How does an antibody grip a surface crowded with long, flexible, positively charged side chains? This site on a PadR family transcriptional regulator from Desulfurococcus mixes arginines and lysines with a glutamate, a histidine and a little hydrophobic surface. Covering charged groups strips away their water, and a binder has to repay that cost.

The target sequence: MQLDEHEVARTRLLTAPSRMLVLMHLGARRKVDFIRAGLGAGTIYYNLILLEKAGLVRKSGNEYRLTSKGRKLAEALYGFLLKAKEILGDTTLQE

The starting antibody Fv: VH: QVQLVQSGAEVKKPGASVKVSCKASGYTFIDSYINWVRQAPGQGLEWMGEIYPYPGEAYYDEKFQGRVTMTRDTSISTAYMELSRLRSDDTAVYYCARSMTLSGGSPEYWGQGTTVTVSS VL: DIQMTQSPSFLSASVGDRVTITCRASQSVQSYLAWYQQKPEKAPKRLIYKASNLESGVPSRFSGSGSGTEFTLTISSLQPEDFATYYCQQSLDDPHTFGQGTKLEIK

Predicted complex (target, then binder):
Amino acid sequence: MQLDEHEVARTRLLTAPSRMLVLMHLGARRKVDFIRAGLGAGTIYYNLILLEKAGLVRKSGNEYRLTSKGRKLAEALYGFLLKAKEILGDTTLQE
Amino acid sequence: QVQLVQSGAEVKKPGASVKVSCKASGYTFIDSYINWVRQAPGQGLEWMGEIYPYPGEAYYDEKFQGRVTMTRDTSISTAYMELSRLRSDDTAVYYCARSMTLSGGSPEYWGQGTTVTVSS
Amino acid sequence: DIQMTQSPSFLSASVGDRVTITCRASQSVQSYLAWYQQKPEKAPKRLIYKASNLESGVPSRFSGSGSGTEFTLTISSLQPEDFATYYCQQSLDDPHTFGQGTKLEIK
Repeated sequence: MQLDEHEVARTRLLTAPSRMLVLMHLGARRKVDFIRAGLGAGTIYYNLILLEKAGLVRKSGNEYRLTSKGRKLAEALYGFLLKAKEILGDTTLQE
Repeated sequence: QVQLVQSGAEVKKPGASVKVSCKASGYTFIDSYINWVRQAPGQGLEWMGEIYPYPGEAYYDEKFQGRVTMTRDTSISTAYMELSRLRSDDTAVYYCARSMTLSGGSPEYWGQGTTVTVSS
Repeated sequence: DIQMTQSPSFLSASVGDRVTITCRASQSVQSYLAWYQQKPEKAPKRLIYKASNLESGVPSRFSGSGSGTEFTLTISSLQPEDFATYYCQQSLDDPHTFGQGTKLEIK
């Protein structure tokens, strides 16, 4: 079982910074990757600053990469979403 | 039983590249990191980087950035490390090793090592 | 980079001795510290993970303690098979640096 980037971007089980960590676990490195997954530019801008200040993400040129701490959290969050999808079938929590 | 089996010894000239393989068995290959660690003769252990096989994201020590590429082929549960523009001080034994975040992210299971000798 | 400094670099001891090896980090690694044993011509073997957790199959004479910046590996009663080089490694931050090693030799 695996999750695609749109499923991650749309989940209501995680906050925006946590969704971004999981997207980076799945290969997102540039702002355009988050936009392509479905996140808004304002959300991306704000949370990249937050994640960098928290020591979870590092900027290198035009790319952002998970730090060792960020990788640990991203892997755990990805595992949580996989389990949630197994149990619920869909993590968007529709009305 | 987890097992990591590496490719055989290599002798290279300065300026060449080397690609070492690491075939994994006994666990789900895509669920944990493969680390690459080297050891020069008579020296300590040096972490080079790690790769998460799905989707294939690799993380390198900055001293190797631009010369090292870590990849994998998930269909044969095999990780690769390629080091380019070899120098004599790249002579070392190169290890692949599996690490799990649950046990702290340090390598638990190690391959047998691959000796790479760089000489003119 | 987080630097890991082991002391001593060399240790001479007799079978039956209690041995303590220390590892100091240049900044906190919390409990993300592992200890390895390496014998000549062999890959390292993890003994301790997350500072104090004994690996399955490792004799109980080995123990680890510490958190933050200071860590110890203790061998309570040295056996002939324990003469080896020992390394610590932090895995909290990139790069996952090793200590320089402690060579434990027979007296």

None of these binders has been made or assayed; structures and binding effects alike are predictions. The prefixes H: and L: mark the binder's heavy and light chains, and target residues carry no prefix. Numbering is sequential along each chain. Every step is made on the current lead, initially the starting design, and compared with it.

Step 1 combines H:Y52E and L:L92Y. H:Tyr52 rests against His25 and Glu75, while L:Leu92 touches Lys69 and hydrogen-bonds to Ser68 through its backbone. The pair is computed to be strongly unfavorable. No reliable binding geometry emerges; a carboxylate near Glu75 may be repelled, but either swap could be responsible.

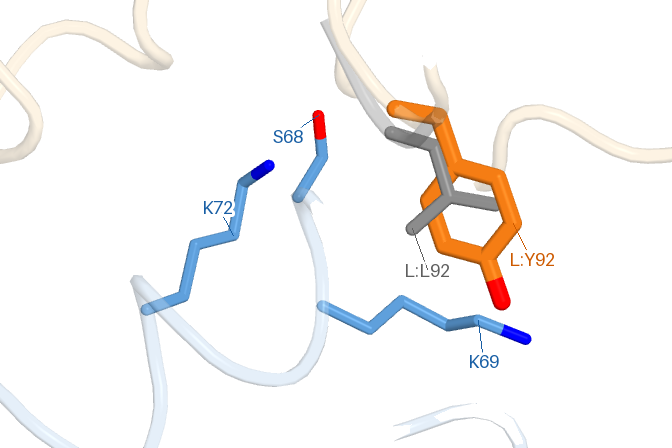
L:L92Y beside Ser68, Lys69 and Lys72, with the old side chain gray, the new one orange and target residues blue. In every panel, a dashed line is a polar contact in that particular model; the text goes by what most predictions agree on, which may be fewer bonds.

Step 2 makes H:E50P and L:Y32F. H:Glu50 forms a salt bridge with Arg71, and L:Tyr32 lies against Lys72. This variant is a far poorer predicted binder, and its placement is uncertain. Proline cannot pair with arginine and may distort the backbone, making it a likelier cause than the lost hydroxyl.

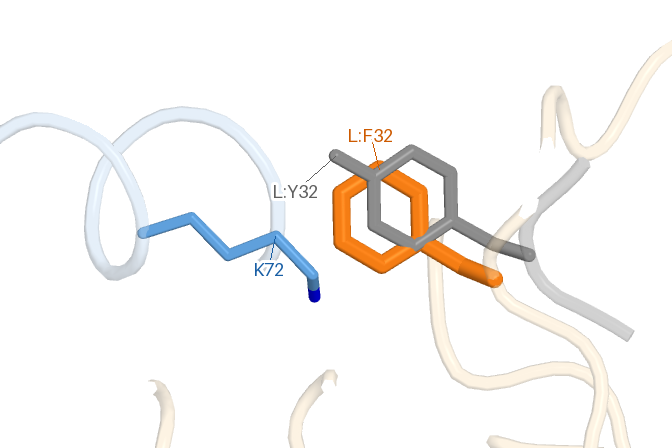
L:Y32F next to Lys72.

In step 3, H:A58E changes a residue whose backbone hydrogen-bonds to Arg65. It underperforms badly in silico, leaving no trustworthy complex. The contacts do not explain why, since glutamate keeps the same backbone groups.

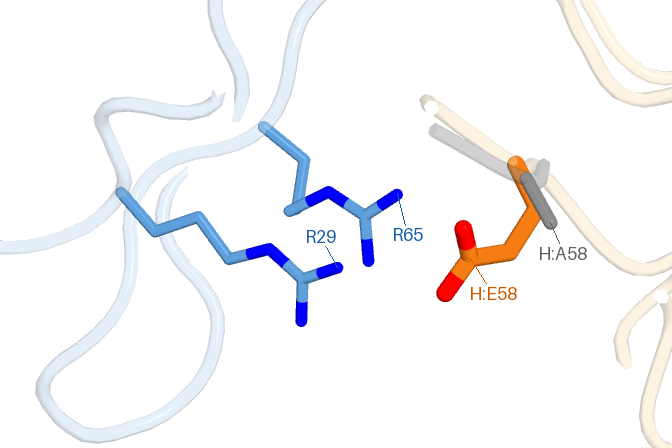
H:A58E laid onto the lead's pose, near Arg29 and Arg65.

Step 4 pairs H:T101K with L:D94I. H:Thr101 touches Lys72 and hydrogen-bonds to Glu75; L:Asp94 makes a salt bridge with Arg71. The result is computed to be highly unfavorable, with no dependable interface. Removing an acid while adding a base plausibly suits this positive surface poorly.

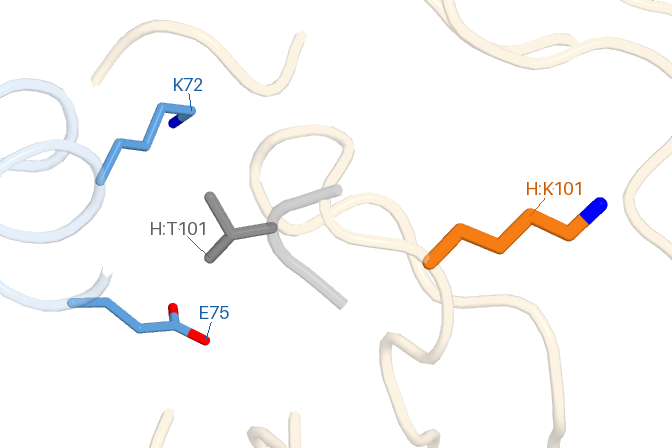
H:T101K superimposed on the lead's pose, with Lys72 and Glu75.

Step 5, H:Y33D, replaces a ring that leans on Arg71. A much poorer predicted binder results, without a clear docking position. Aspartate offers the complementary charge, but probably lacks the reach and broad surface that tyrosine presents to arginine.

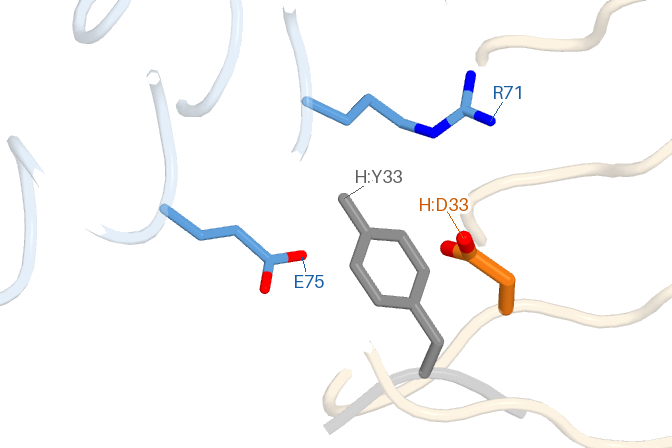
H:Y33D near Arg71 and Glu75.

Step 6 introduces L:Y32R and L:S91G. L:Tyr32 contacts Lys72, and the backbone of L:Ser91 hydrogen-bonds to Ser68 and Lys72. In silico the variant underperforms by a wide margin, and its contacts cannot be assigned. Arginine may repel Lys72, and glycine may loosen the loop that presents those backbone groups.

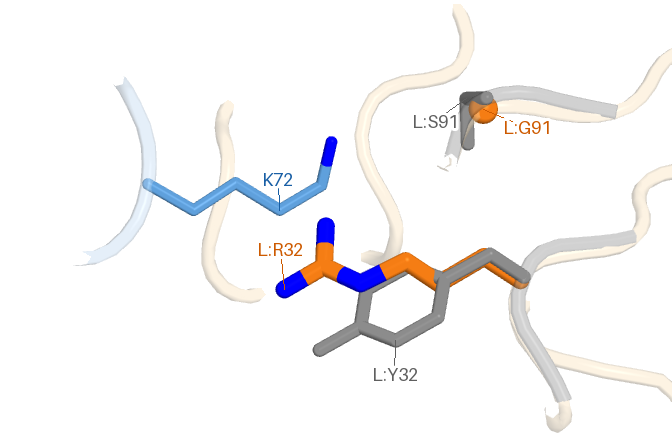
L:S91G and L:Y32R laid onto the lead's pose beside Lys72.

Step 7 is H:Y59D, at a tyrosine nestled against Leu66 and Arg71. The swap is computed to be very unfavorable. No convincing complex is found, perhaps because a short, strongly hydrated acid cannot replace a ring against leucine.

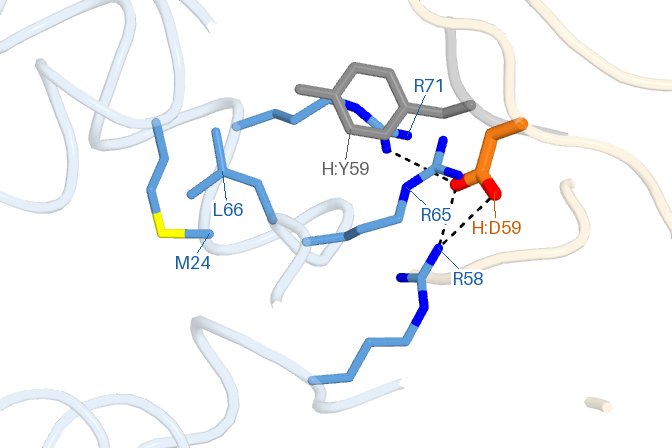
H:Y59D with Arg65, Leu66 and Arg71 among the surrounding residues.

Step 8 joins H:Y33M to L:D94Q. Both original residues meet Arg71, the tyrosine by packing and the aspartate by charge pairing. This is a far poorer predicted binder with no settled geometry. Losing the flat ring, the negative charge or both could account for it.

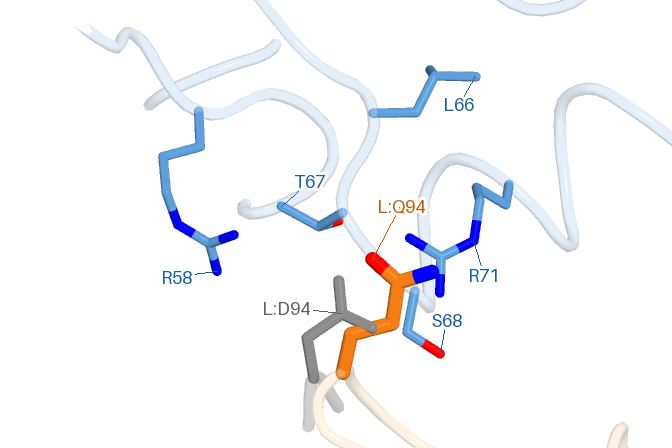
L:D94Q overlaid on the lead's pose, near Leu66, Ser68 and Arg71.

Step 9 makes H:Y59Q and L:S91Q, altering the ring against Leu66 and Arg71 and the residue whose backbone bonds to Ser68 and Lys72. The combination underperforms severely in silico and cannot be placed reliably. Step 7 casts suspicion on the missing ring, though the effects are not separated here.

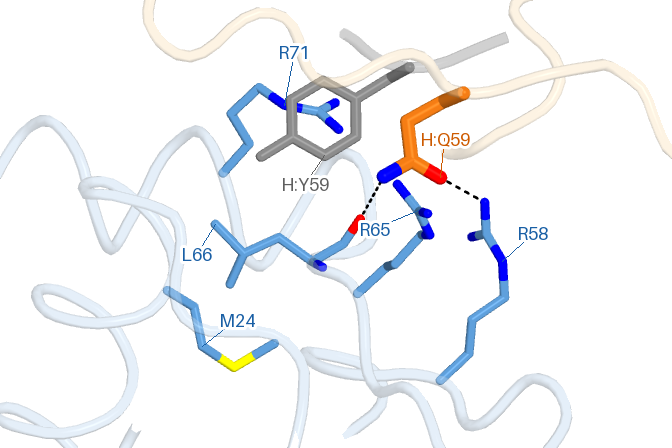
H:Y59Q near Arg65, Leu66 and Arg71.

Step 10 combines H:E57Q and H:S99R. H:Glu57 touches Gly27 and forms salt bridges with Arg29 and Arg65, whereas H:Ser99 has no consistent target partner. The variant outperforms the starting design in silico and becomes the current lead.

H:Gln57 gives up the salt bridges and simply rests on Arg29. H:Arg99 forms a salt bridge with Glu75, despite lying close to the like charge of Arg71. Hydrogen bonds appear from H:Tyr33 to Glu75 and from H:Tyr52 to His25, while some packing is lost, including that of H:Thr101 on Lys72. A reasonable inference is that pairing with Glu75 outweighs the nearby repulsion, although this step alone cannot credit either swap.

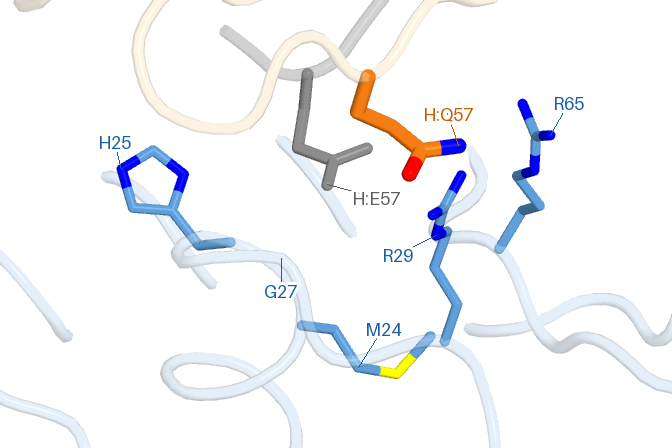
H:E57Q beside Gly27, Arg29 and Arg65.

Step 11, L:Y32W, exchanges the ring that lies against Lys72. It is computed to be favorable and is carried forward. L:Trp32 keeps the same partner. Its larger, electron-rich indole probably covers more of the lysine's hydrocarbon chain and may offer a better cation–π interaction.

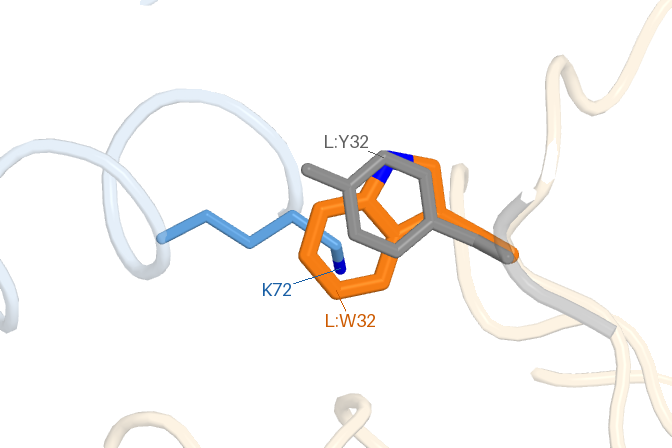
L:Y32W against Lys72.

Step 12 applies L:D94Y to the aspartate paired with Arg71. The outcome is a much poorer predicted binder, lacking a credible bound arrangement. Position 94 changes alone this time, so the penalty belongs to it. Loss of the salt bridge is a likely reason, consistent with steps 4 and 8, though added bulk may also matter.

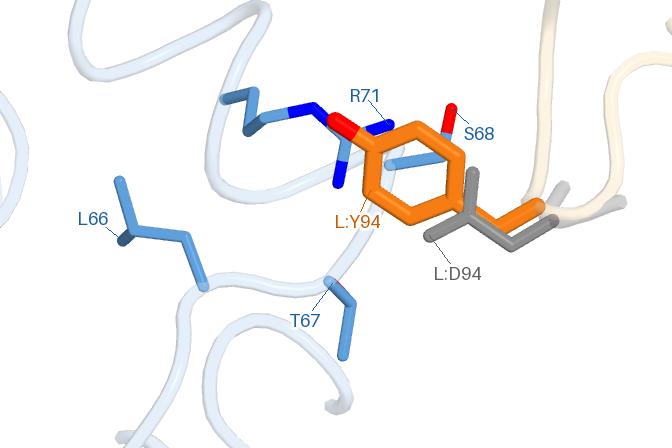
L:D94Y laid onto the lead's pose, with Leu66, Thr67, Ser68 and Arg71.

Step 13 makes H:Y52N and H:P55N in CDR-H2. In the current lead, H:Tyr52 both touches and hydrogen-bonds to His25, and H:Pro55 sits against Leu26 and Gly27. Together the swaps give a better predicted binder, which takes over as the current lead.

H:Asn52 hydrogen-bonds to the side chain and backbone of His25. H:Asn55 bonds to the backbone of Met24 and His25 while touching Gly27. Nearby, H:Tyr54 gains contact with Tyr78 and H:Thr101 returns to Lys72, although H:Tyr33 loses its bond to Glu75. Short amides seem well suited to this stretch, where the end of a helix leaves backbone groups available, but their separate contributions are unknown.

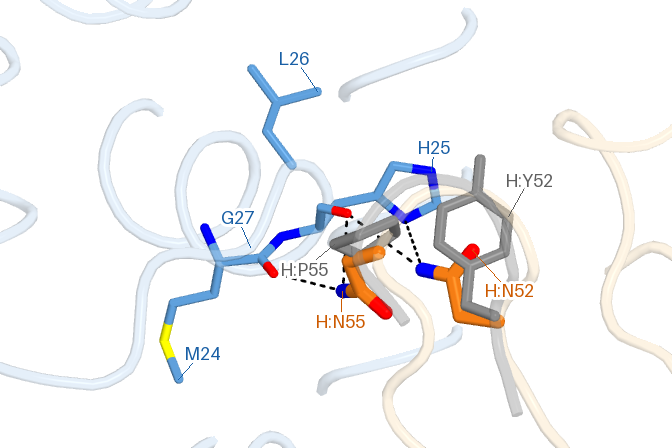
H:P55N and H:Y52N along Met24, His25, Leu26 and Gly27.

Step 14 pairs H:Y54K with L:D94E. H:Tyr54 contacts Gln2, Leu26 and Tyr78, and L:Asp94 pairs with Arg71. The variant underperforms in silico. H:Lys54 hydrogen-bonds to Gln2 and touches His25 but leaves Leu26 and Tyr78, and H:Asn52 loses a bond to His25. L:Glu94 preserves the salt bridge, so lost hydrophobic packing is a plausible cause, though the longer acid could also fit less well.

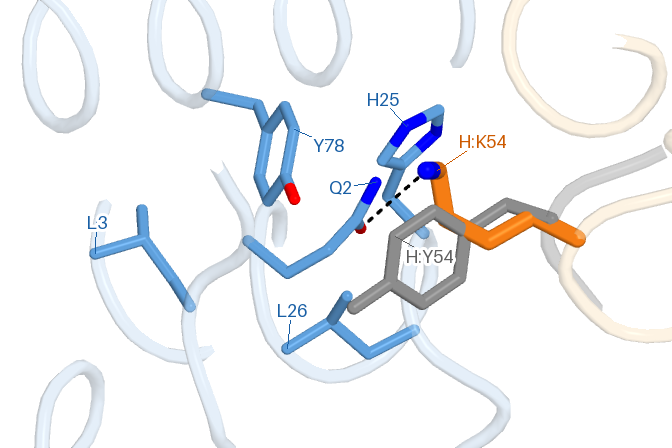
H:Y54K among Gln2, His25, Leu26 and Tyr78.

Step 15 makes H:Y54L and H:N55S, replacing that same tyrosine and the asparagine bonded to the backbone of Met24 and His25. This pair is computed to be favorable, and both swaps enter the current lead. H:Leu54 keeps contact with Leu26 and Tyr78, and H:Ser55 settles against Leu26 without the asparagine's hydrogen bonds. Across the interface, the backbone of L:Ser91 regains a bond to Ser68. Compact side chains may fit the hydrophobic patch more comfortably, and the bonds made by H:Asn55 appear dispensable in this setting.

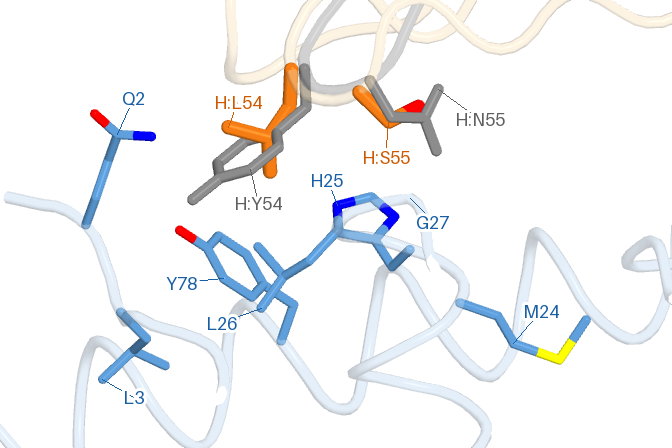
H:Y54L and H:N55S near Met24, His25, Leu26 and Tyr78.

Step 16 introduces L:S91Q and L:L92E. Both original residues bond to Ser68 through their backbones; L:Ser91 likewise bonds to Lys72, and L:Leu92 touches Lys69. The change is computed to be about neutral, so the current lead stays. L:Gln91 retains its backbone bonds, while L:Glu92 only grazes the target. Backbone contacts can survive a change of side chain, which may explain the tolerance at position 91. That tolerance also points toward H:Y59Q as the trouble in step 9.

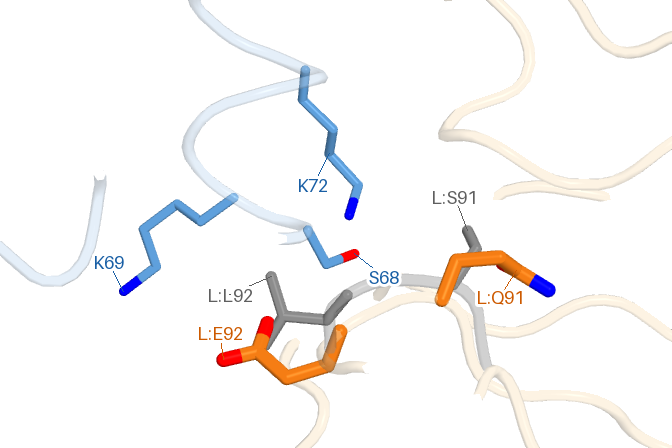
L:S91Q and L:L92E beside Ser68, Lys69 and Lys72.

Step 17, H:Q57E, restores the starting residue where glutamine now only brushes Arg29 and Arg65. It is a comparable predicted binder and is not kept. Salt bridges to both arginines return, but their attraction may be offset by the cost of shedding water and ordering flexible side chains. This indifference suggests that H:S99R drives the gain in step 10, with the caveat that the surrounding loop has since changed.

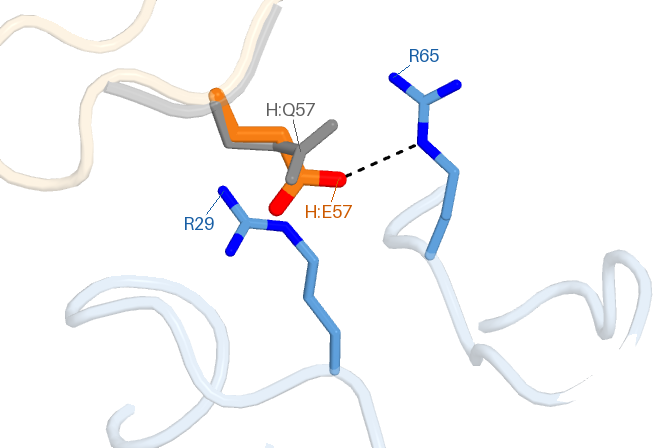
H:Q57E with Arg29 and Arg65.

Step 18 combines H:Y59N and L:D93T. H:Tyr59 lies across Arg65, Leu66 and Arg71, whereas L:Asp93 makes only glancing contact with Ser68 and Lys69. The variant underperforms heavily in silico. The binder adopts a different pose, in which H:Asn59 has no lasting partner and L:Thr93 just reaches Met1. As in steps 7 and 9, removal of the ring is the likely cause, though the light-chain swap may contribute.

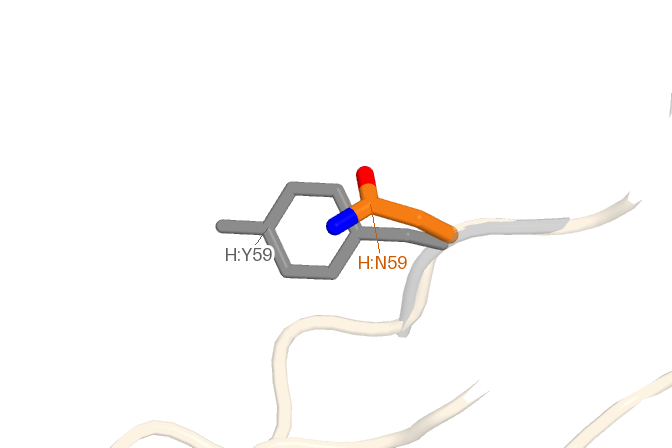
H:Y59N with the previous binder laid onto the new pose, where no target residue is near enough to draw.

The best design overall comes from step 15. It carries H:Y52N, H:Y54L, H:P55S, H:E57Q, H:S99R and L:Y32W, and is a far better predicted binder than the start, with a confidently modelled interface.

Its sequence: VH: QVQLVQSGAEVKKPGASVKVSCKASGYTFIDSYINWVRQAPGQGLEWMGEINPLSGQAYYDEKFQGRVTMTRDTSISTAYMELSRLRSDDTAVYYCARRMTLSGGSPEYWGQGTTVTVSS VL: DIQMTQSPSFLSASVGDRVTITCRASQSVQSWLAWYQQKPEKAPKRLIYKASNLESGVPSRFSGSGSGTEFTLTISSLQPEDFATYYCQQSLDDPHTFGQGTKLEIK

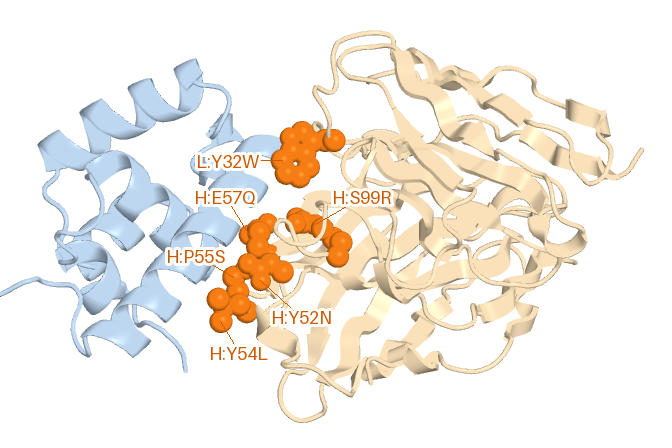
The whole final complex, with the target pale blue, the binder pale orange and side chains that differ from the start as orange spheres.

The predictions favor a binder that surrounds Arg71 with both acids and rings: H:Glu50 and L:Asp94 for salt bridges, and H:Tyr33 and H:Tyr59 for packing. Along the same helix, they favor tryptophan at L:32 against Lys72, and apparently arginine at H:99 to pair with Glu75, supported by hydrogen bonding from H:Thr101. CDR-L3 holds Ser68 through L:His96 and the backbone of L:91 and L:92, where some side-chain variation is tolerated. Near His25, Leu26 and Tyr78, the preferred combination is a short amide at H:52, a hydrophobic residue at H:54 and a small one at H:55. Either glutamine or glutamate serves at H:57.

The predictions argue against trading the rings around Arg71 for short polar groups, removing its acidic partners or, less certainly, putting lysine against the hydrophobic patch. They also give no support to adding acids simply because the site is positive, since no variant that introduces one is a better predicted binder.